# Designing a minibinder against YoeB

The target is a putative mRNA interferase, YoeB, from Bacteroidota. The binding site spans two helices, neighbouring strands and nearby loops.

Target sequence: MSFSVNYTEKFVEDLKKHKKSGQKQLLSKVERFVTECLENPRIGTGKPEQLKHRKVETWSREINKQHRLVYEIESDDILFLSAWGHYDDK

Starting binder, 70 residues in a three-helix fold: VDLEALKKRLARAAERLARKDDTEEFERKFDEIVRKQDLTPEESRELDRFKPKLLKLANVLMAIRKIMNQ

Predicted structure:
Amino acid sequence: MSFSVNYTEKFVEDLKKHKKSGQKQLLSKVERFVTECLENPRIGTGKPEQLKHRKVETWSREINKQHRLVYEIESDDILFLSAWGHYDDK
Amino acid sequence: VDLEALKKRLARAAERLARKDDTEEFERKFDEIVRKQDLTPEESRELDRFKPKLLKLANVLMAIRKIMNQ
Repeated sequence: MSFSVNYTEKFVEDLKKHKKSGQKQLLSKVERFVTECLENPRIGTGKPEQLKHRKVETWSREINKQHRLVYEIESDDILFLSAWGHYDDK
Repeated sequence: VDLEALKKRLARAAERLARKDDTEEFERKFDEIVRKQDLTPEESRELDRFKPKLLKLANVLMAIRKIMNQ
């Protein structure tokens, strides 16, 4: 319980796309992931996985098969970047 | 005091109050709960640093819930 959370405009836009497609349950998953990240961003539900080849420590959690939550960790700060699509740069 | 249990109690209060979209009420509730505790000066300083982190959590949760309810 020692992390400060913030988000980007893209994160908000991505959540609005999920709402528009009628998938409100995905928004509830994102709420759970955000809450877990306050305590520890590297442990929790959604199979947290560190992404390779990033200048800033970057993690993802599975929202569903098609979409992942992506966020950066710097010191005790977390920035939620996106919640739509699947990255290919493993 | 059991500082980790207190932090968890405060985090759950922040989650509930994010549903009401009322950060001023969160600040009052936080202060009310903390005031009732017998804290050392160091415990008090740690909770002062924790409070703004809980406010940021509440803001993110409110933003998500706003989208859910549109």

All structures and binding effects here are computed, not measured, and may be mistaken. Each trial modifies the reference, the best design so far, and is compared with it. Residues belong to the binder unless marked as the target's.

## Facing the target's helices

Problem 1. Ile67, on helix 3, rests against target Leu15, Lys16 and Lys19. What's the binding verdict on Ile67 to Glu?

Solution. Unfavorable: weaker predicted binding. Glu67 keeps those neighbours and forms a salt bridge with target Lys19, which loses its hydrogen bond to the Gln70 backbone. The bridge may not repay the cost of placing a charge beside leucine.

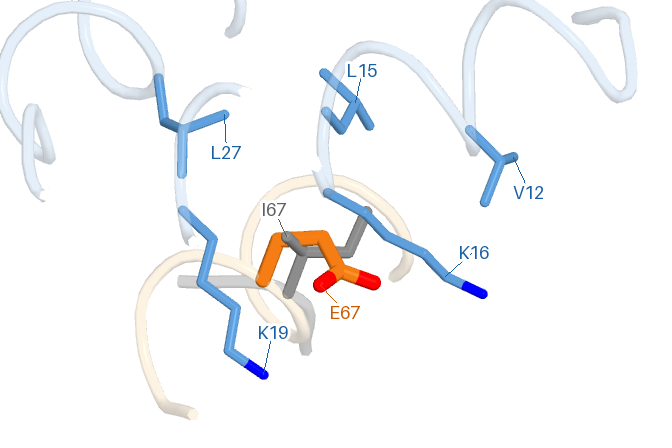
Ile67 to Glu, with the old side chain gray, the new one orange, and target residues including Leu15, Lys16 and Lys19 blue. Throughout, dashed lines are the polar contacts of just the one model drawn; some don't hold up in repeat predictions, and the text doesn't count them.

Problem 2. Leu61, on helix 3, lies against target Glu31 and Val34. How does Leu61 to Ala affect binding?

Solution. Negatively, and the predicted loss is large. Alanine hardly reaches either residue, probably leaving a gap where leucine buries nonpolar surface.

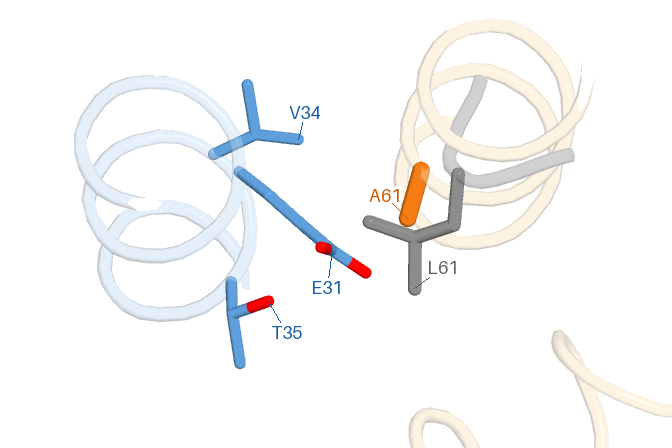
Leu61 to Ala beside target Glu31, Val34 and Thr35.

Problem 3. Glu15, on helix 1, contacts target Thr35. If we change Glu15 to Pro, do we lose affinity?

Solution. Yes, predicted affinity falls steeply. Proline only grazes target Thr35, and Lys53 and Lys56 lose hydrogen bonds to the target. Lacking a backbone amide hydrogen, proline probably distorts the helix.

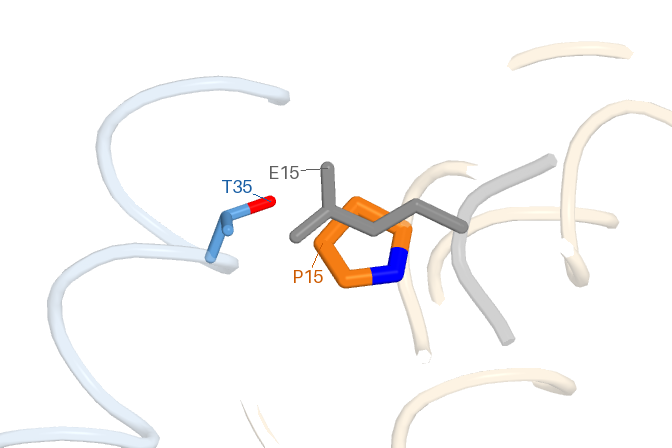
Glu15 to Pro beside target Thr35.

Problem 4. Ile64, on helix 3, sits against target Leu15 and Glu31. Would you keep the Ile64 to Arg variant or drop it?

Solution. Drop it; predicted binding suffers badly. No reliable bound arrangement emerges. Despite the nearby glutamate, this largely hydrophobic spot probably cannot accommodate a long, charged side chain.

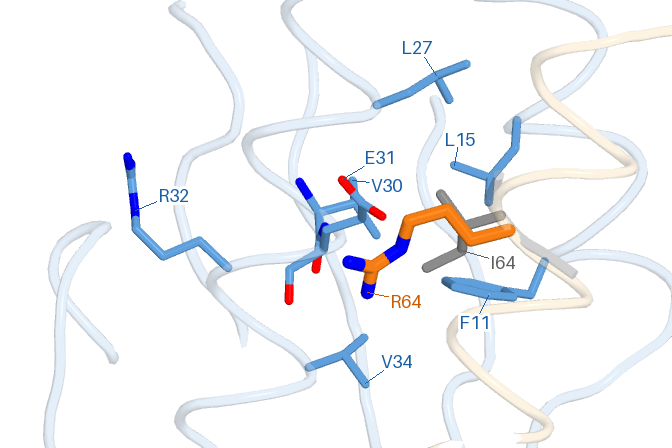
Ile64 to Arg, laid onto the reference's pose, near target Phe11, Leu15, Leu27 and Glu31.

Problem 5. Leu57, on helix 3, covers target Val34 and Leu38. What's the verdict on Leu57 to Ser?

Solution. Unfavorable: much weaker predicted binding, with the binder's placement uncertain. Small, polar serine presumably cannot shield these hydrophobic side chains from water.

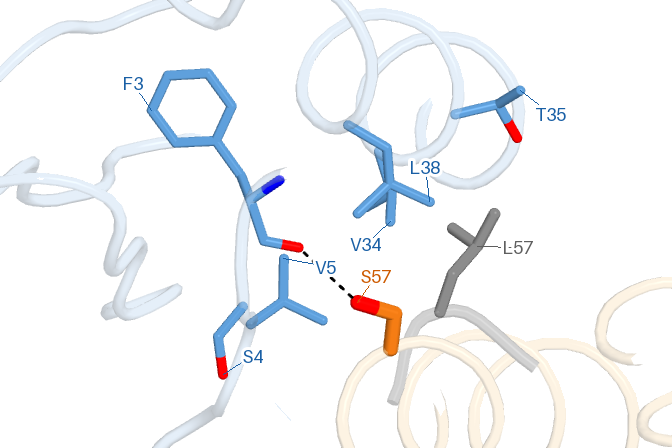
Leu57 to Ser near target Val5, Val34 and Leu38.

Problem 6. On helix 3, Phe50 has no lasting target contact, Leu61 meets target Glu31 and Val34, and Ile64 meets target Leu15 and Glu31. What's the combined effect of Phe50 to Trp, Leu61 to Ile and Ile64 to Leu?

Solution. Negative: predicted binding is far weaker, and no dependable complex emerges. All three remain hydrophobic, suggesting that shape matters too, though no single substitution can be blamed.

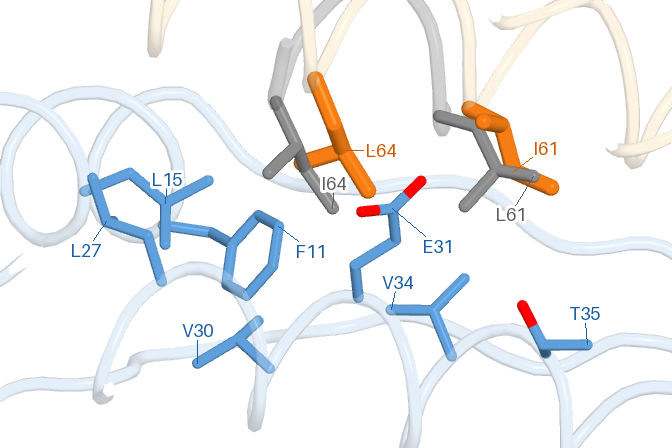
Ile64 to Leu and Leu61 to Ile near target Leu15, Glu31 and Val34.

## Around the target's first strand

Problem 7. Lys56, on helix 3, hydrogen-bonds to target Ser4. Does Lys56 to Gln cost affinity?

Solution. Yes, predicted affinity falls. Glutamine keeps that bond and adds one to the backbone of target Val5, so the contacts do not explain the loss.

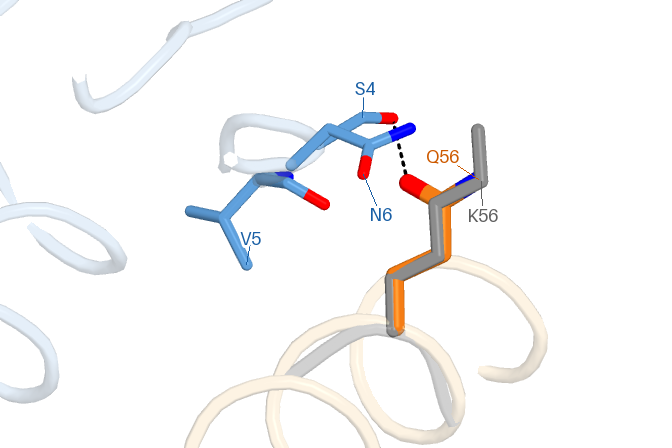
Lys56 to Gln beside target Ser4, Val5 and Asn6.

Problem 8. Phe50, earlier on helix 3, makes no consistent contact with the target. Would you keep or drop Phe50 to Tyr?

Solution. Keep it; predicted binding improves, and this becomes the reference. Tyr50 settles against target Ser2 and Leu38. Farther along, Ile67 reaches target Val12, and the Met68 backbone hydrogen-bonds to target Lys24. A ring with a polar tip plausibly suits this partly polar edge.

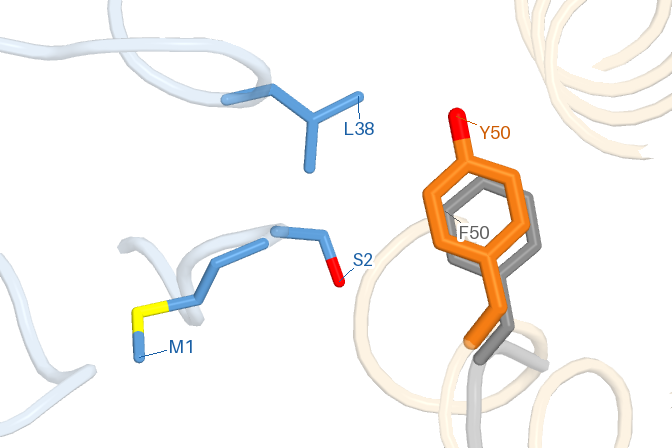
Phe50 to Tyr beside target Met1, Ser2 and Leu38.

Problem 9. Tyr50 now touches target Ser2 and Leu38. Lys53 lies along target Ser2, Phe3 and Ser4, hydrogen-bonding to that segment's backbone and pairing with target Asp76. Met68, late in the same helix, meets target Lys24 and Leu27. What's the verdict on Tyr50 to Met, Lys53 to Leu and Met68 to Lys together?

Solution. Unfavorable: weaker predicted binding. Met50 only brushes target Leu38, while Leu53 shifts to target Asp76, Asp77 and Ile78 without lysine's polar bonds. Lys68 gains hydrogen bonds and a salt bridge to target Glu31, but these apparently fail to compensate. The individual effects cannot be separated.

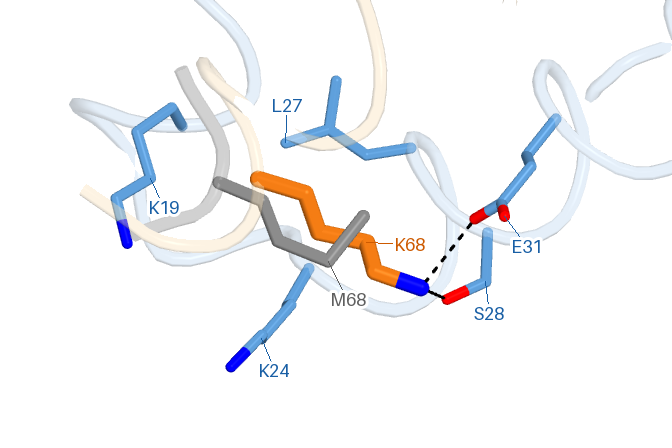
Met68 to Lys near target Lys19, Lys24, Leu27, Ser28 and Glu31.

## Helix 2 and the contact face of helix 3

Problem 10. Glu32 (helix 2) and Glu42 (helix 3) lack stable target contacts, while Ile67 touches target Val12, Leu15, Lys16 and Lys19. What's the effect of Glu32 to Ala, Glu42 to Ala and Ile67 to Val?

Solution. Neutral: predicted binding is about the same, so the reference stands. Neither alanine engages the target. Val67 loses target Val12 but keeps the other neighbours, suggesting that a smaller hydrophobic side chain suffices.

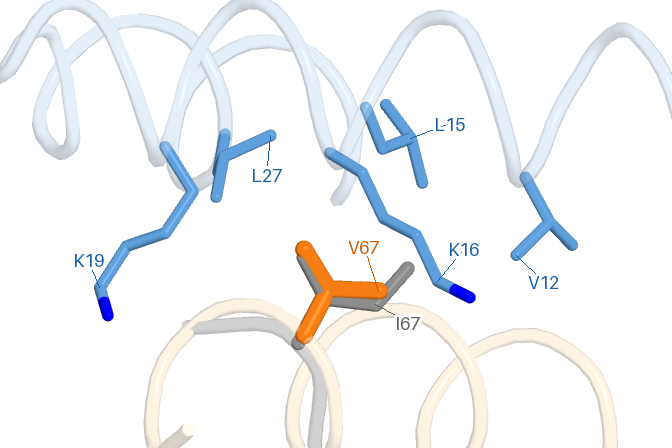
Ile67 to Val near target Val12, Leu15, Lys16 and Lys19.

Problem 11. Glu27, on helix 2, sits away from the interface. If we change Glu27 to Lys, do we lose affinity?

Solution. Yes, computed affinity falls. Lysine also stays clear of the target, so contacts offer no explanation. Reversing the charge might disturb the binder's fold or long-range electrostatics.

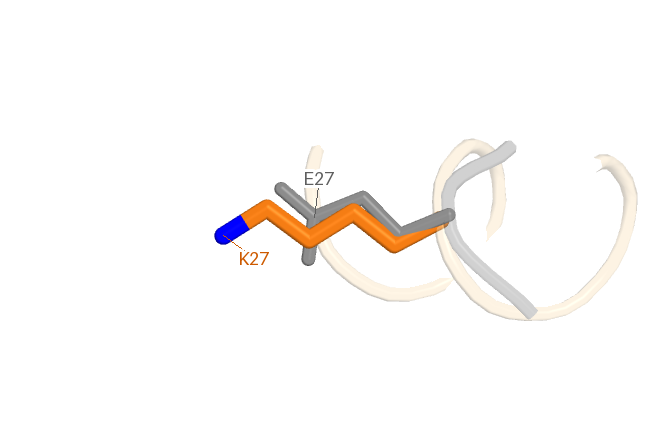
Glu27 to Lys, with no target residue close enough to draw.

Problem 12. On helix 3, Leu54 grazes target Leu38, Val60 nestles among target Val5, Tyr7 and Val34, and Arg65 forms a salt bridge with target Glu31. Would you keep a variant combining Leu54 to Phe, Val60 to Lys and Arg65 to Val?

Solution. Drop it; predicted binding suffers severely, leaving no trustworthy pose. Burying lysine and removing the salt bridge are plausible causes, but neither is tested alone.

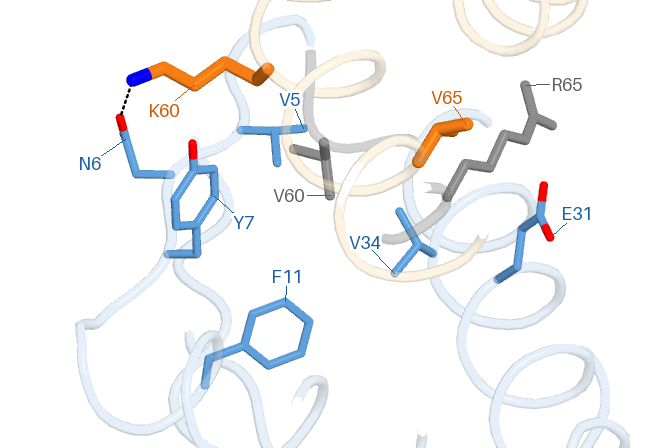
Val60 to Lys and Arg65 to Val near target Val5, Tyr7, Glu31 and Val34.

Problem 13. Glu25, on helix 2, has no regular target partner. What's the verdict on Glu25 to Arg?

Solution. Unfavorable: weaker predicted binding. Arginine finds no partner either, yet Tyr50 loses target Ser2 and Leu38, and Lys53 loses its hydrogen bond to target Ser2. The effect seems indirect, perhaps through a shift in how the binder sits.

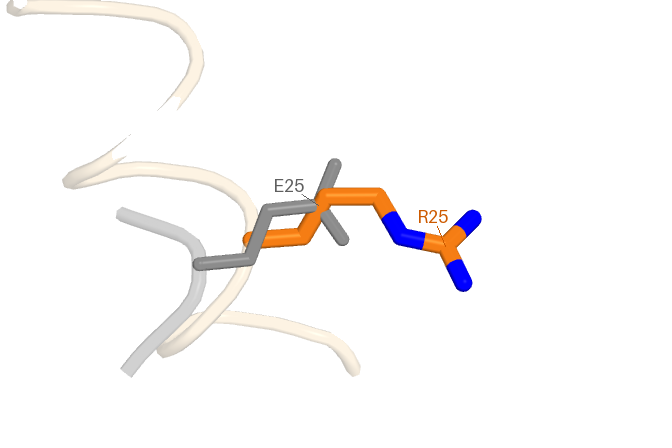
Glu25 to Arg, with no target residue near enough to show.

## Helix 1 and the middle of the interface

Problem 14. Ala11 (helix 1) scarcely reaches target Leu38, Lys36 (helix 2) has no persistent target contact, and Ile67 meets target Val12, Leu15, Lys16 and Lys19. What's the effect of Ala11 to Leu, Lys36 to Ala and Ile67 to Val?

Solution. Positive: predicted binding improves, and all three join Tyr50 in the reference. Leu11 rests on target Thr35, Ala36 stays out of contact, and Val67 again gives up target Val12. Val60 gains target Asn6 and Phe11, and Ile64 gains target Val30. Since Val67 also appears in a neutral trial, leucine's longer reach or the removal of a positive charge may be responsible, though neither is isolated.

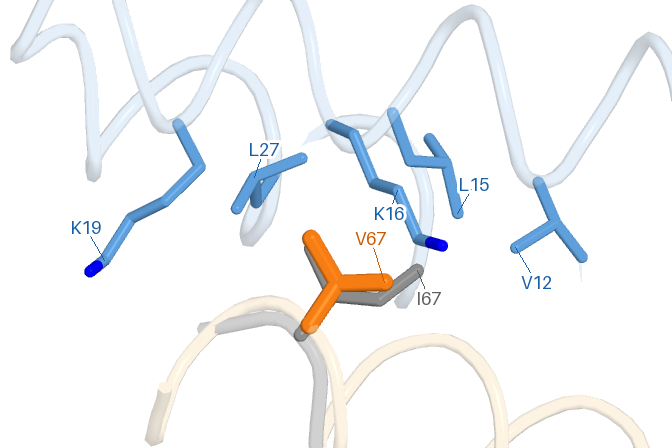
Ile67 to Val beside target Val12, Leu15, Lys16 and Lys19.

Problem 15. Leu11 contacts target Thr35, Leu54 brushes target Leu38, and Arg65 pairs with target Glu31. Do we lose affinity with Leu11 to Phe, Leu54 to Ala and Arg65 to Gly?

Solution. Yes, predicted affinity drops sharply, and the binder cannot be placed reliably. Phenylalanine may crowd the interface, alanine may leave a cavity, and glycine, which cannot form the salt bridge, may loosen the helix.

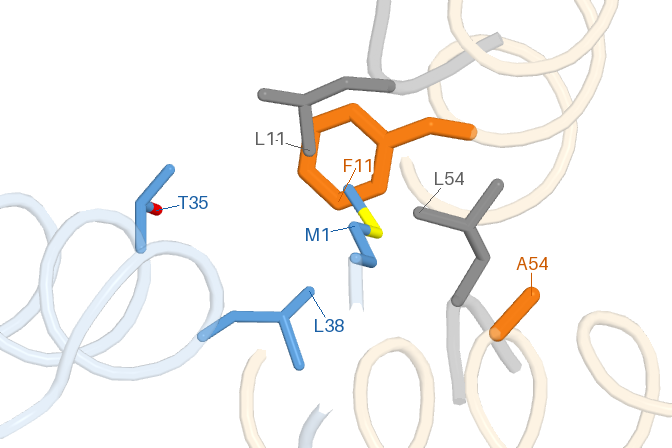
Leu11 to Phe and Leu54 to Ala near target Met1, Thr35 and Leu38.

Problem 16. Ala63, on helix 3, touches target Tyr7. Would you keep or drop Ala63 to Val?

Solution. Either way; predicted binding hardly shifts, and the reference retains alanine. Val63 adds target Val12, but Val60 loses target Asn6 and Val67 loses target Lys19, so gains and losses may cancel.

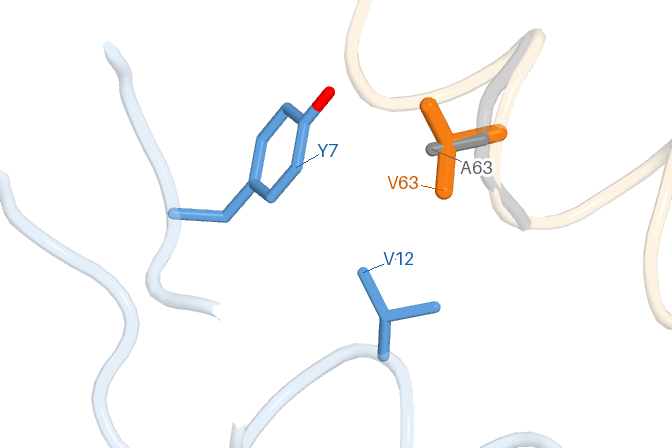
Ala63 to Val beside target Tyr7 and Val12.

Problem 17. Leu57 touches target Val5 and Val34; Val60 touches both, plus target Asn6, Tyr7 and Phe11; Ala63 touches target Tyr7. What's the verdict on Leu57 to Tyr, Val60 to Ile and Ala63 to Met?

Solution. Unfavorable: weaker predicted binding. Tyr57 hydrogen-bonds to target Thr35, Ile60 reaches target Phe80, and Met63 adds target Phe11, Val12 and Leu15. However, positions 57 and 60 lose target Val5, and Tyr50 loses target Leu38 and a hydrogen bond to target Glu39. Together, the larger side chains may overfill the interface.

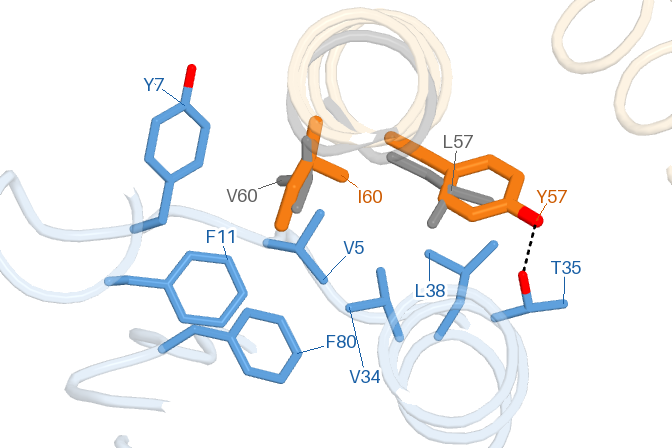
Val60 to Ile and Leu57 to Tyr near target Val5, Val34, Thr35 and Phe80.

## The whole interface

The best design comes from trial 14 and carries Ala11 to Leu, Lys36 to Ala, Phe50 to Tyr and Ile67 to Val. It is predicted to bind far better than the start, with a confidently modelled interface.

Final sequence: VDLEALKKRLLRAAERLARKDDTEEFERKFDEIVRAQDLTPEESRELDRYKPKLLKLANVLMAIRKVMNQ

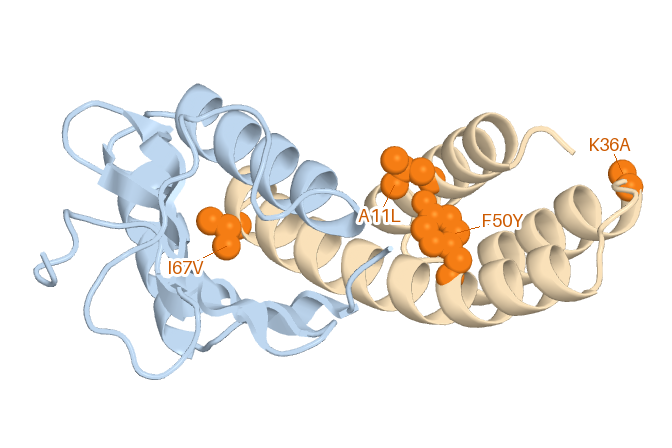
The final complex, with the target pale blue, the binder pale orange, and side chains that differ from the start as orange spheres.

The predictions favor a closely fitted aliphatic stripe on helix 3: Leu57, Val60, Leu61 and Ile64, covering target Val5, Tyr7, Phe11, Leu15 and Val34. Position 63 accepts alanine or valine, and position 67 isoleucine or valine. At the rim, they favor Tyr50 beside target Ser2, Leu38 and Glu39, and lysine over glutamine at 56. The best design also pairs Lys53 with target Asp76 and Arg65 with target Glu31, and sets Leu11 on target Thr35, though none of these is tested alone.

They disfavor shrinking, charging or broadly enlarging the stripe, glutamate at 67, proline at 15, and reversing the charge of Glu25 or Glu27, even though neither steadily touches the target.